Side-chain replacements in a nanobody against a bacterial nucleotidyltransferase domain protein

The target is a nucleotidyltransferase domain-containing protein from Bacteroidota, possibly one domain of it: MKEVDPYFQNGLEDLIQLCQELAIEELYFFGSAIDGRFKPGQSDLDVLVKTALSDISHIVPLSVGLRKIYGTPVDVFHSAWPLHPELAAYLLHNKVKVYPPKVKLAETTAPAVE

The starting nanobody, numbered sequentially along its chain, is: QVQLVESGGGLVQAGGSLRLSCAASGADFSNYIMTWFRQAPGKEREFVAAVSWSNGQTTYLPSVKGRFTISRDNAKNTVYLQMSSLKPEDTAVYYCGGGRIRPNGGFREADYWGQGTQVTVSS

Structure prediction before any mutation:
Amino acid sequence: MKEVDPYFQNGLEDLIQLCQELAIEELYFFGSAIDGRFKPGQSDLDVLVKTALSDISHIVPLSVGLRKIYGTPVDVFHSAWPLHPELAAYLLHNKVKVYPPKVKLAETTAPAVE
Amino acid sequence: QVQLVESGGGLVQAGGSLRLSCAASGADFSNYIMTWFRQAPGKEREFVAAVSWSNGQTTYLPSVKGRFTISRDNAKNTVYLQMSSLKPEDTAVYYCGGGRIRPNGGFREADYWGQGTQVTVSS
Repeated sequence: MKEVDPYFQNGLEDLIQLCQELAIEELYFFGSAIDGRFKPGQSDLDVLVKTALSDISHIVPLSVGLRKIYGTPVDVFHSAWPLHPELAAYLLHNKVKVYPPKVKLAETTAPAVE
Repeated sequence: QVQLVESGGGLVQAGGSLRLSCAASGADFSNYIMTWFRQAPGKEREFVAAVSWSNGQTTYLPSVKGRFTISRDNAKNTVYLQMSSLKPEDTAVYYCGGGRIRPNGGFREADYWGQGTQVTVSS
């Protein structure tokens, strides 16, 4: 089971706010951020995003925002963009959803907030 | 090798306008997303606006939306930032940057920047 490296725990609230501001539907970490190999100062953060739009309106500000939060280079992959087939196959089983956070799914009867 | 040269900065009064230019050379930019950033004294570099070279899609920092317009001219390999309704808080060095969608499908903002062009907005 893959888990988000502890390095990223202190930025999760800021990441959630960023995703809300940019109207991101889903955001996943993959690569060294989830497989125990992350080395601060050496490793990059790899993210896969899903948005309602398949354009750049979210990608650049997301990349900039995540680099500001975590201080590491960020590669952003969009689910609607063509991906190398080996990466696409890898991502079927090797990613961790970071947004929306799973903790808020504990109350299935909670009223929707608009 | 990619080269980016900014120009068009200057001193203007609040409410004024400026047009920044970024001349790009040294690559095929068809898979690039071109970006304006700014950095005020004592602050971190801040995203301002971006445009996709291939299809012209844009995005903006919320505080500049409606006042700034980013565009590109593919024939001249040039990106523009039209700034209007300028405010003192827009005072910064403005940098042009580029990022590319790599063959693996990922986007990373590039580490290469132009030398910057100073914009100073007086009250």

Every structure here is a computer model, and every binding outcome is a prediction drawn from those models rather than a measurement.

What happens with valine in place of Thr58, a CDR2 residue of the binder that only grazes the target's Ser57? The replacement is predicted to be harmless, with no gain. Valine makes no lasting contact, so the position probably contributes little. The starting design remains the template, the best design so far, on which each variant is built.

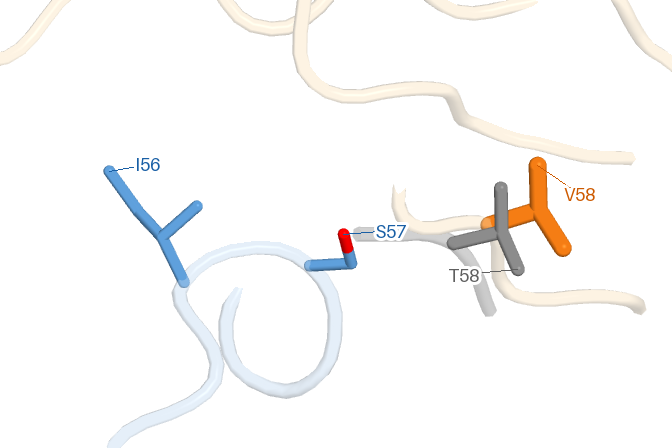
Valine in place of Thr58 near the target's Ile56 and Ser57, with the old side chain gray, the new one orange and the target blue. These views use one predicted model apiece and draw its polar contacts as dashes; the description keeps to bonds found in a majority of the models.

How about phenylalanine in place of Thr35, which lies in CDR1 against the target's Val60? This is expected to enhance affinity, and the variant becomes the template. The ring still meets Val60, and the binder's Gln57 picks up contact with the target's Ile56. A larger nonpolar side chain probably covers the valine more fully.

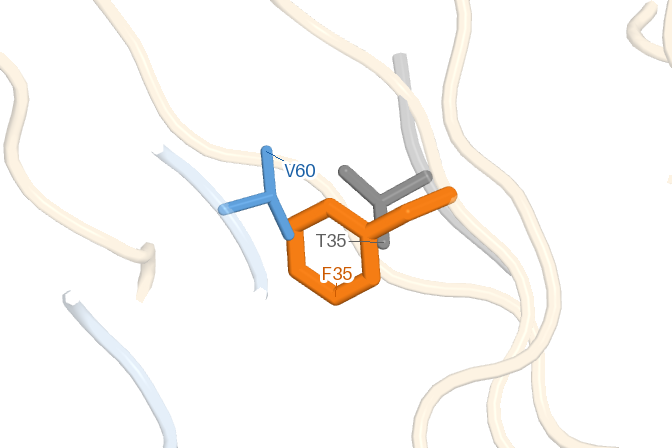
Phenylalanine in place of Thr35, beside the target's Val60.

In CDR2, Gln57 now rests on the target's Asp55 and Ile56. What would tryptophan do in its place? It is predicted to be tolerated, no more. Tryptophan finds no steady partner, but the binder's Thr59 reaches the target's Ile56, and its Asn104 and Glu109 form hydrogen bonds with the target's Asp75 and Ser63. These gains may offset the loss. The template keeps glutamine.

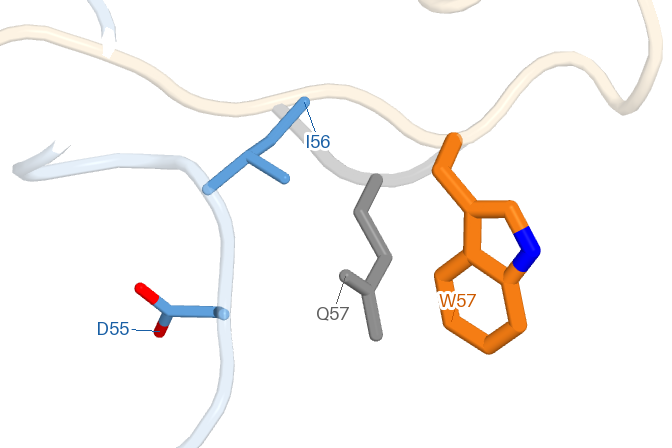
Tryptophan in place of Gln57, with the target's Asp55 and Ile56.

Does valine in place of Ile101, a CDR3 residue touching the target's Trp81, make a difference? Affinity is expected to stay about the same. The shorter side chain no longer holds against Trp81, which suggests that this contact is worth little. Isoleucine stays.

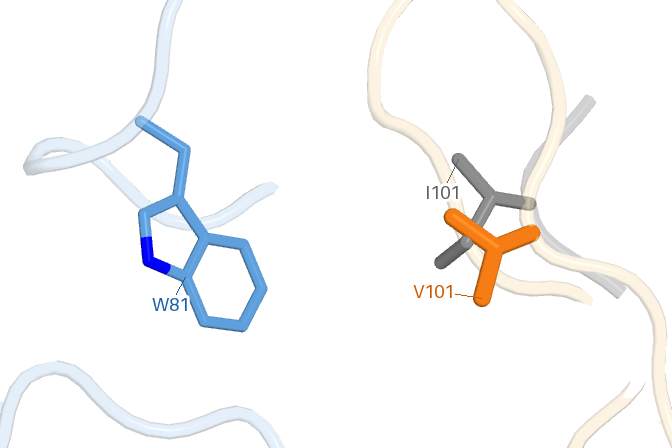
Valine in place of Ile101, near the target's Trp81.

Further along CDR3, Asn104 leans on the target's Phe77. How does tryptophan fare in its place? The replacement is predicted to be harmful and is dropped. The ring lies against the target's His84 instead, and the binder's Gln57 loses the target's Ile56. Tryptophan may be too bulky to sit where asparagine does.

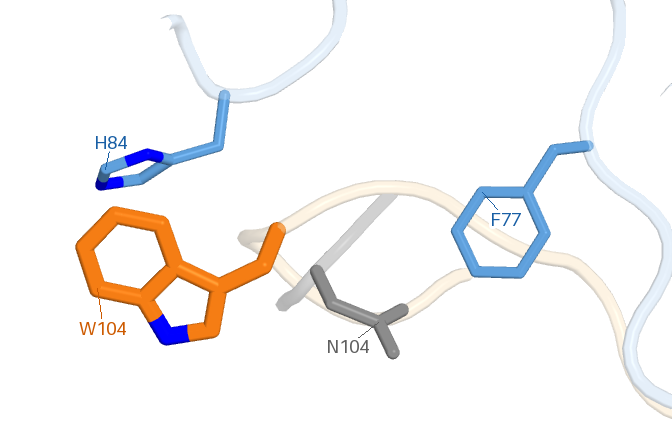
Tryptophan in place of Asn104, with the target's Phe77 and His84.

What about tryptophan in place of Arg108, the CDR3 residue that forms salt bridges with the target's Asp44 and Asp75? This is expected to reduce affinity sharply. Tryptophan touches the target's Asp44 and Pro73, but both salt bridges are gone. A neutral ring probably cannot satisfy the two carboxylates, and arginine is retained.

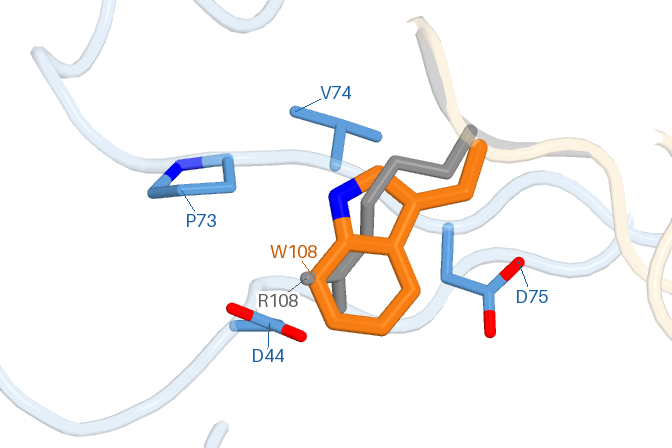
Tryptophan in place of Arg108, among the target's Asp44, Pro73, Val74 and Asp75.

Gly105, also in CDR3, only brushes the target's Val76, Phe77 and Trp81. What follows from proline in its place? The prediction is that it is severely damaging, and the model cannot place the binder with confidence. Such faint contacts do not explain this, but glycine allows backbone angles that proline forbids, and the loop may need them. Glycine stays.

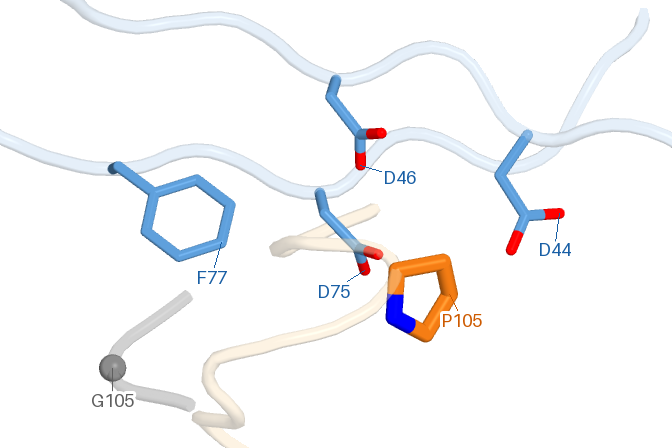
Proline in place of Gly105, laid onto the earlier design's pose near the target's Asp44, Asp46, Asp75 and Phe77.

Phe107 of CDR3 nestles among the target's Ile59, Val60, Ser63 and Trp81, and its backbone hydrogen-bonds to that of the target's Val76. What does tyrosine do in its place? It is predicted to be advantageous and enters the template. Tyrosine keeps all these contacts except Val60. Elsewhere, the binder's Thr59 gains the target's Ile56, while its Glu109 loses the target's Val64. The preserved ring probably suits the site, but the contacts do not show why the hydroxyl helps.

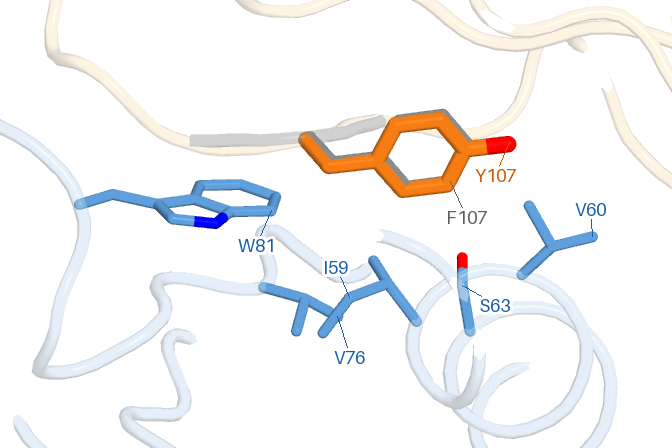
Tyrosine in place of Phe107, surrounded by the target's Ile59, Val60, Ser63, Val76 and Trp81.

In this template, Arg108 pairs with the target's Asp44 and Asp75 and also rests on its Pro73. What happens with isoleucine in its place? Affinity is expected to fall steeply, so the variant is set aside. Isoleucine scarcely reaches the target's Asp44, Val74 and Asp75, apparently lacking both the length and the charge for this acidic patch.

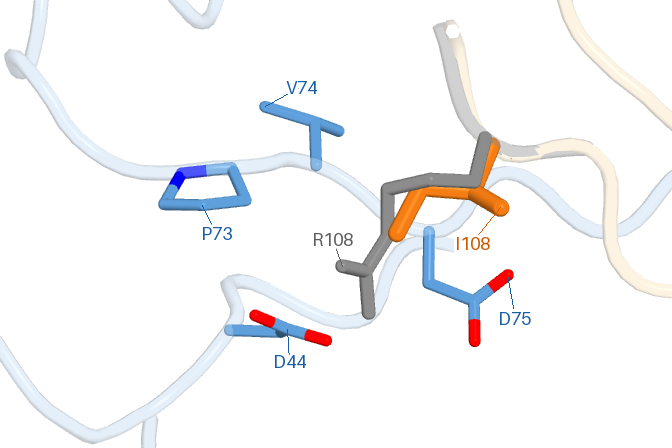
Isoleucine in place of Arg108, facing the target's Asp44, Pro73, Val74 and Asp75.

And aspartate in place of Tyr107, whose ring touches the target's Ile59, Ser63 and Trp81? This is predicted to be very harmful, and tyrosine stays. No reliable binding arrangement emerges. Losing the ring probably leaves a gap, and burying a charge among largely nonpolar neighbors would add to the cost.

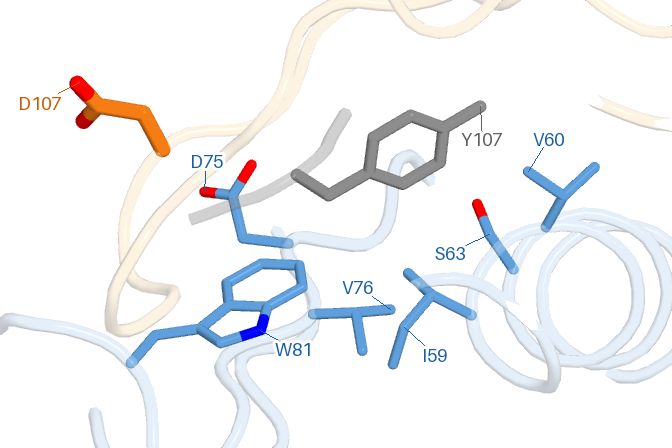
Aspartate in place of Tyr107, laid onto the earlier design's pose by the target's Ile59, Val60, Ser63, Asp75, Val76 and Trp81.

How does a nonpolar residue fare in that same site, with isoleucine in place of Tyr107? It too is expected to reduce affinity greatly and is discarded. The binder's position is again uncertain, which suggests that hydrophobic character alone is not enough.

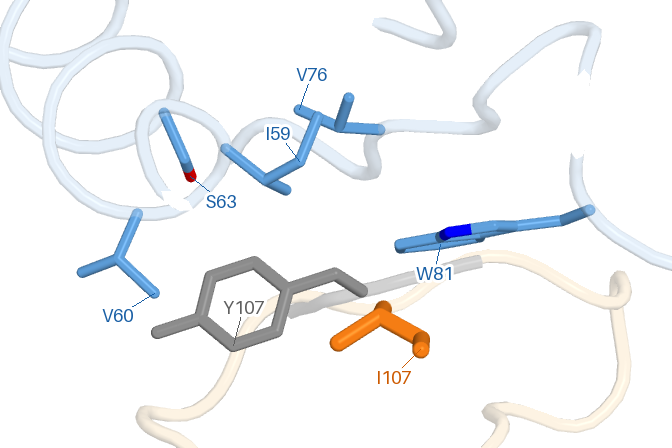
Isoleucine in place of Tyr107, with the target's Ile59, Val60, Ser63, Val76 and Trp81.

What, then, of valine in place of Tyr107, between the target's Ile59 and Trp81? Valine is predicted to be highly damaging, and the template is unchanged. The model settles on no convincing complex. So small a side chain probably cannot span the space that the ring fills.

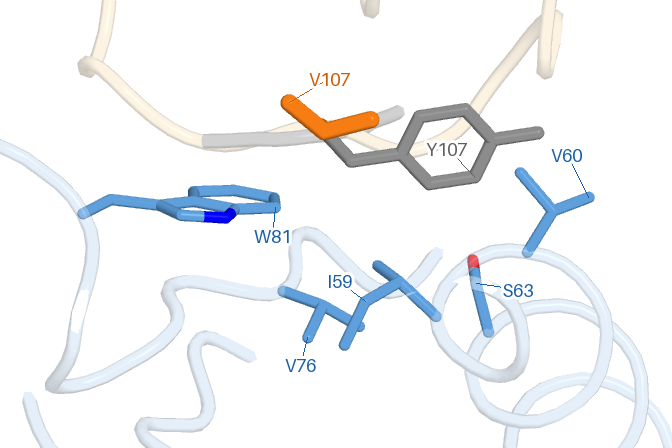
Valine in place of Tyr107, with the target's Ile59, Val60, Ser63, Val76 and Trp81.

Back at the target's Asp44 and Asp75, what does phenylalanine do in place of their salt-bridge partner, Arg108? A large drop in affinity is expected, and arginine stays. The ring lies on the target's Pro73 and Asp75, but surface contact seems a poor substitute for charge pairing.

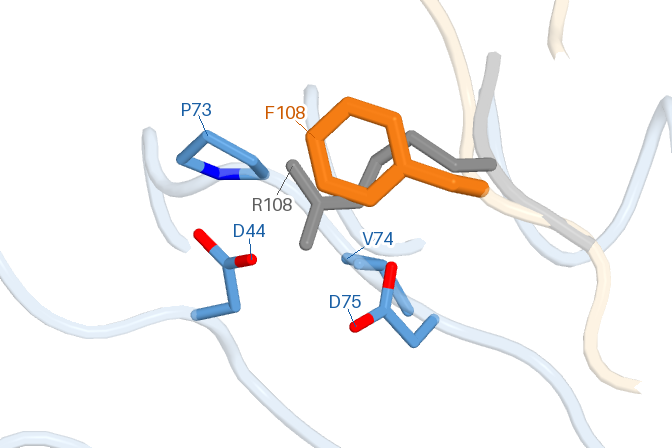
Phenylalanine in place of Arg108, beside the target's Asp44, Pro73, Val74 and Asp75.

How would a polar residue do against those two aspartates, with asparagine in place of Arg108? The replacement is predicted to be very harmful and is not kept. Asparagine does hydrogen-bond to the target's Asp75, but it is short and neutral. The patch appears to need a positive group that reaches both acids.

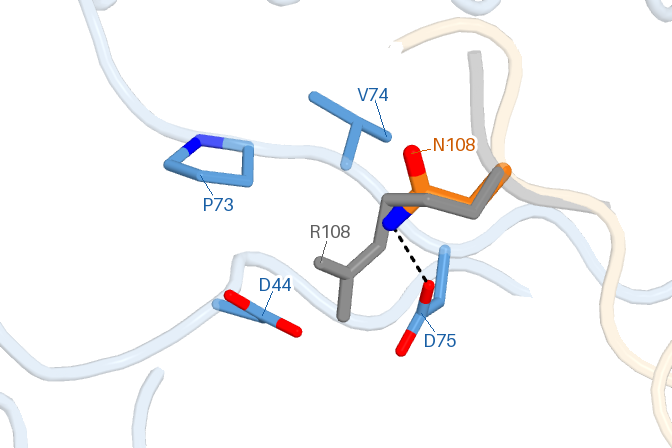
Asparagine in place of Arg108, beside the target's Asp44, Pro73, Val74 and Asp75.

What happens with tyrosine in place of Asn104, the neighbor of the target's Phe77? This is expected to reduce affinity, so asparagine remains. Like tryptophan, tyrosine ends up against the target's His84, and the binder's Phe37 and Trp113 lose the target's Val60 and Val64, respectively. A large ring here may nudge the whole binder out of position.

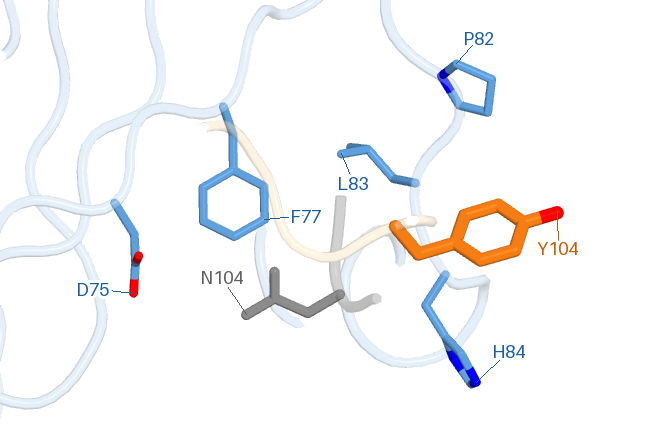
Tyrosine in place of Asn104, with the target's Asp75, Phe77, Pro82, Leu83 and His84.

Leucine branches farther from the backbone than isoleucine or valine. How does it fare in place of Tyr107, against the target's Ile59, Ser63 and Trp81? It is predicted to be severely damaging and is dropped. Once more the binder cannot be placed reliably. Only phenylalanine and tyrosine have suited this site, which points to a need for a broad, flat ring.

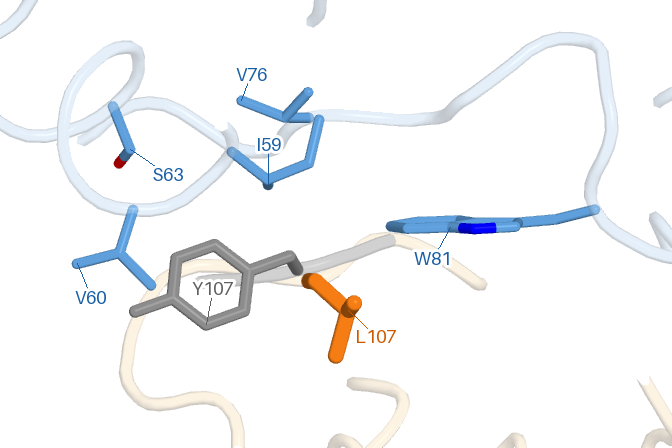
Leucine in place of Tyr107, with the target's Ile59, Val60, Ser63, Val76 and Trp81.

Asp111 in CDR3 forms a salt bridge with the target's Arg67. What does tryptophan bring in its place? Affinity is expected to be much reduced, and aspartate stays. Tryptophan makes no stable contact, and the binder's Trp113 loses the target's Val64. The missing charge pair is the likely cause, though the added bulk may contribute.

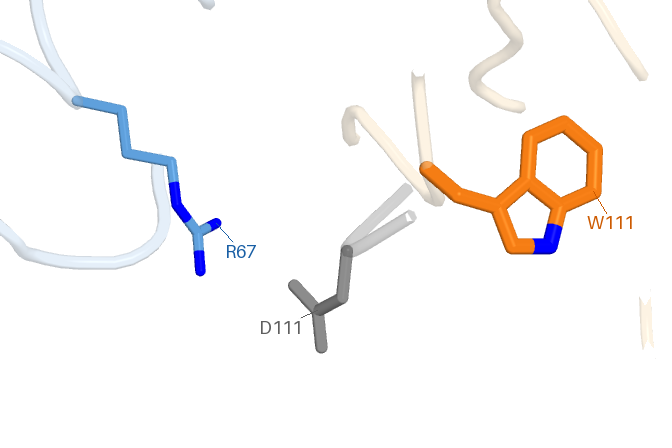
Tryptophan in place of Asp111, opposite the target's Arg67.

In CDR2, Thr59 lies against the target's Ile56 and Ser57. What happens with leucine in its place? The replacement is predicted to be harmful and is left behind. Leucine touches the target's Ser57 and His58, and the binder's Phe37 loses the target's Val60. A bulkier side chain with no hydrogen-bonding group may be a poor match for this polar loop.

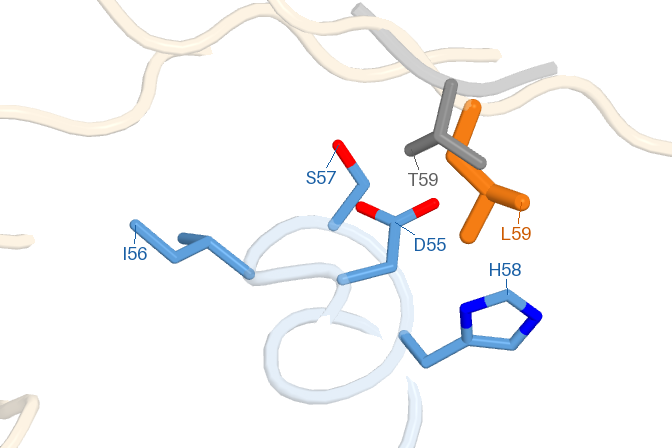
Leucine in place of Thr59, along the target's Asp55, Ile56, Ser57 and His58.

And aspartate in place of Thr59, at that same contact with the target's Ile56 and Ser57? It is predicted to be helpful, and the variant becomes the template. Aspartate keeps Ser57 and hydrogen-bonds to the backbone of the target's His58. The binder's Ala50 now meets the target's Val60, its Ser52 meets the target's Ile56, and its Gln57 hydrogen-bonds to the Ile56 backbone, although its Tyr107 loses the target's Trp81. A short hydrogen-bond acceptor seems to seat CDR2 more closely.

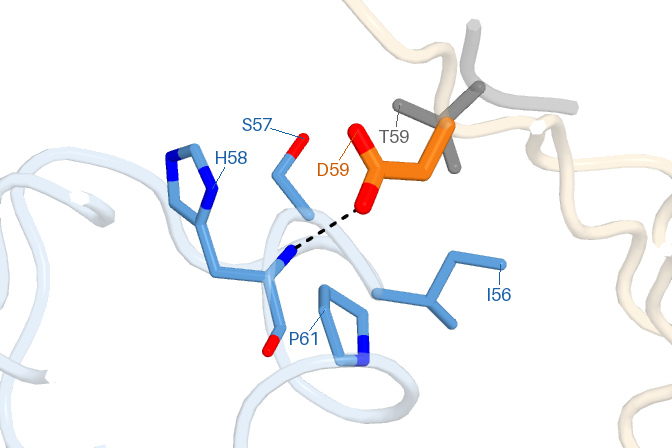
Aspartate in place of Thr59, with the target's Ile56, Ser57, His58 and Pro61.

The best design overall carries Phe35, Asp59 and Tyr107. Its interface is modeled with confidence, and it is expected to bind far better than the starting nanobody. Its sequence is: QVQLVESGGGLVQAGGSLRLSCAASGADFSNYIMFWFRQAPGKEREFVAAVSWSNGQTDYLPSVKGRFTISRDNAKNTVYLQMSSLKPEDTAVYYCGGGRIRPNGGYREADYWGQGTQVTVSS

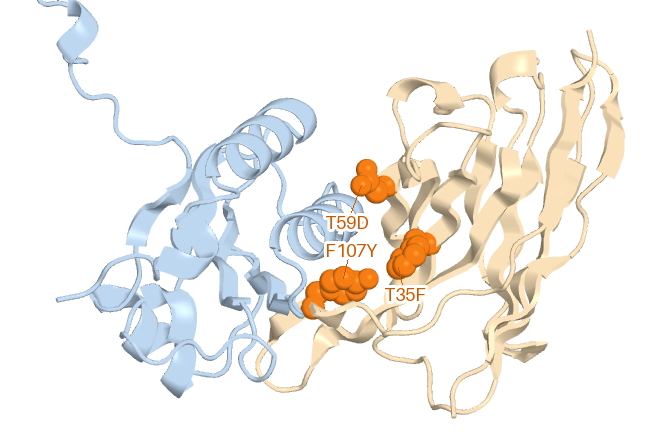
The whole final complex, with the target pale blue, the binder pale orange and the side chains that differ from the start as orange spheres.

What, then, does this target want from a binder? The predictions favor an aromatic ring at binder position 107, tyrosine over phenylalanine, set against the target's Ile59 and Ser63 with the backbone bonded to its Val76. They favor matched charges on either side, with the binder's Arg108 facing the target's Asp44 and Asp75, and its Asp111 facing the target's Arg67. The target's Val60 is best covered by nonpolar side chains, including phenylalanine at binder position 35, while the target loop around Ser57 and His58 prefers a short acceptor such as aspartate at binder position 59.

The predictions argue against aliphatic residues or aspartate at binder position 107, neutral replacements at 108, tryptophan at 111, proline at 105, large rings at 104 and leucine at 59. Binder positions 57, 58 and 101 each accept the one replacement tried, with no predicted gain.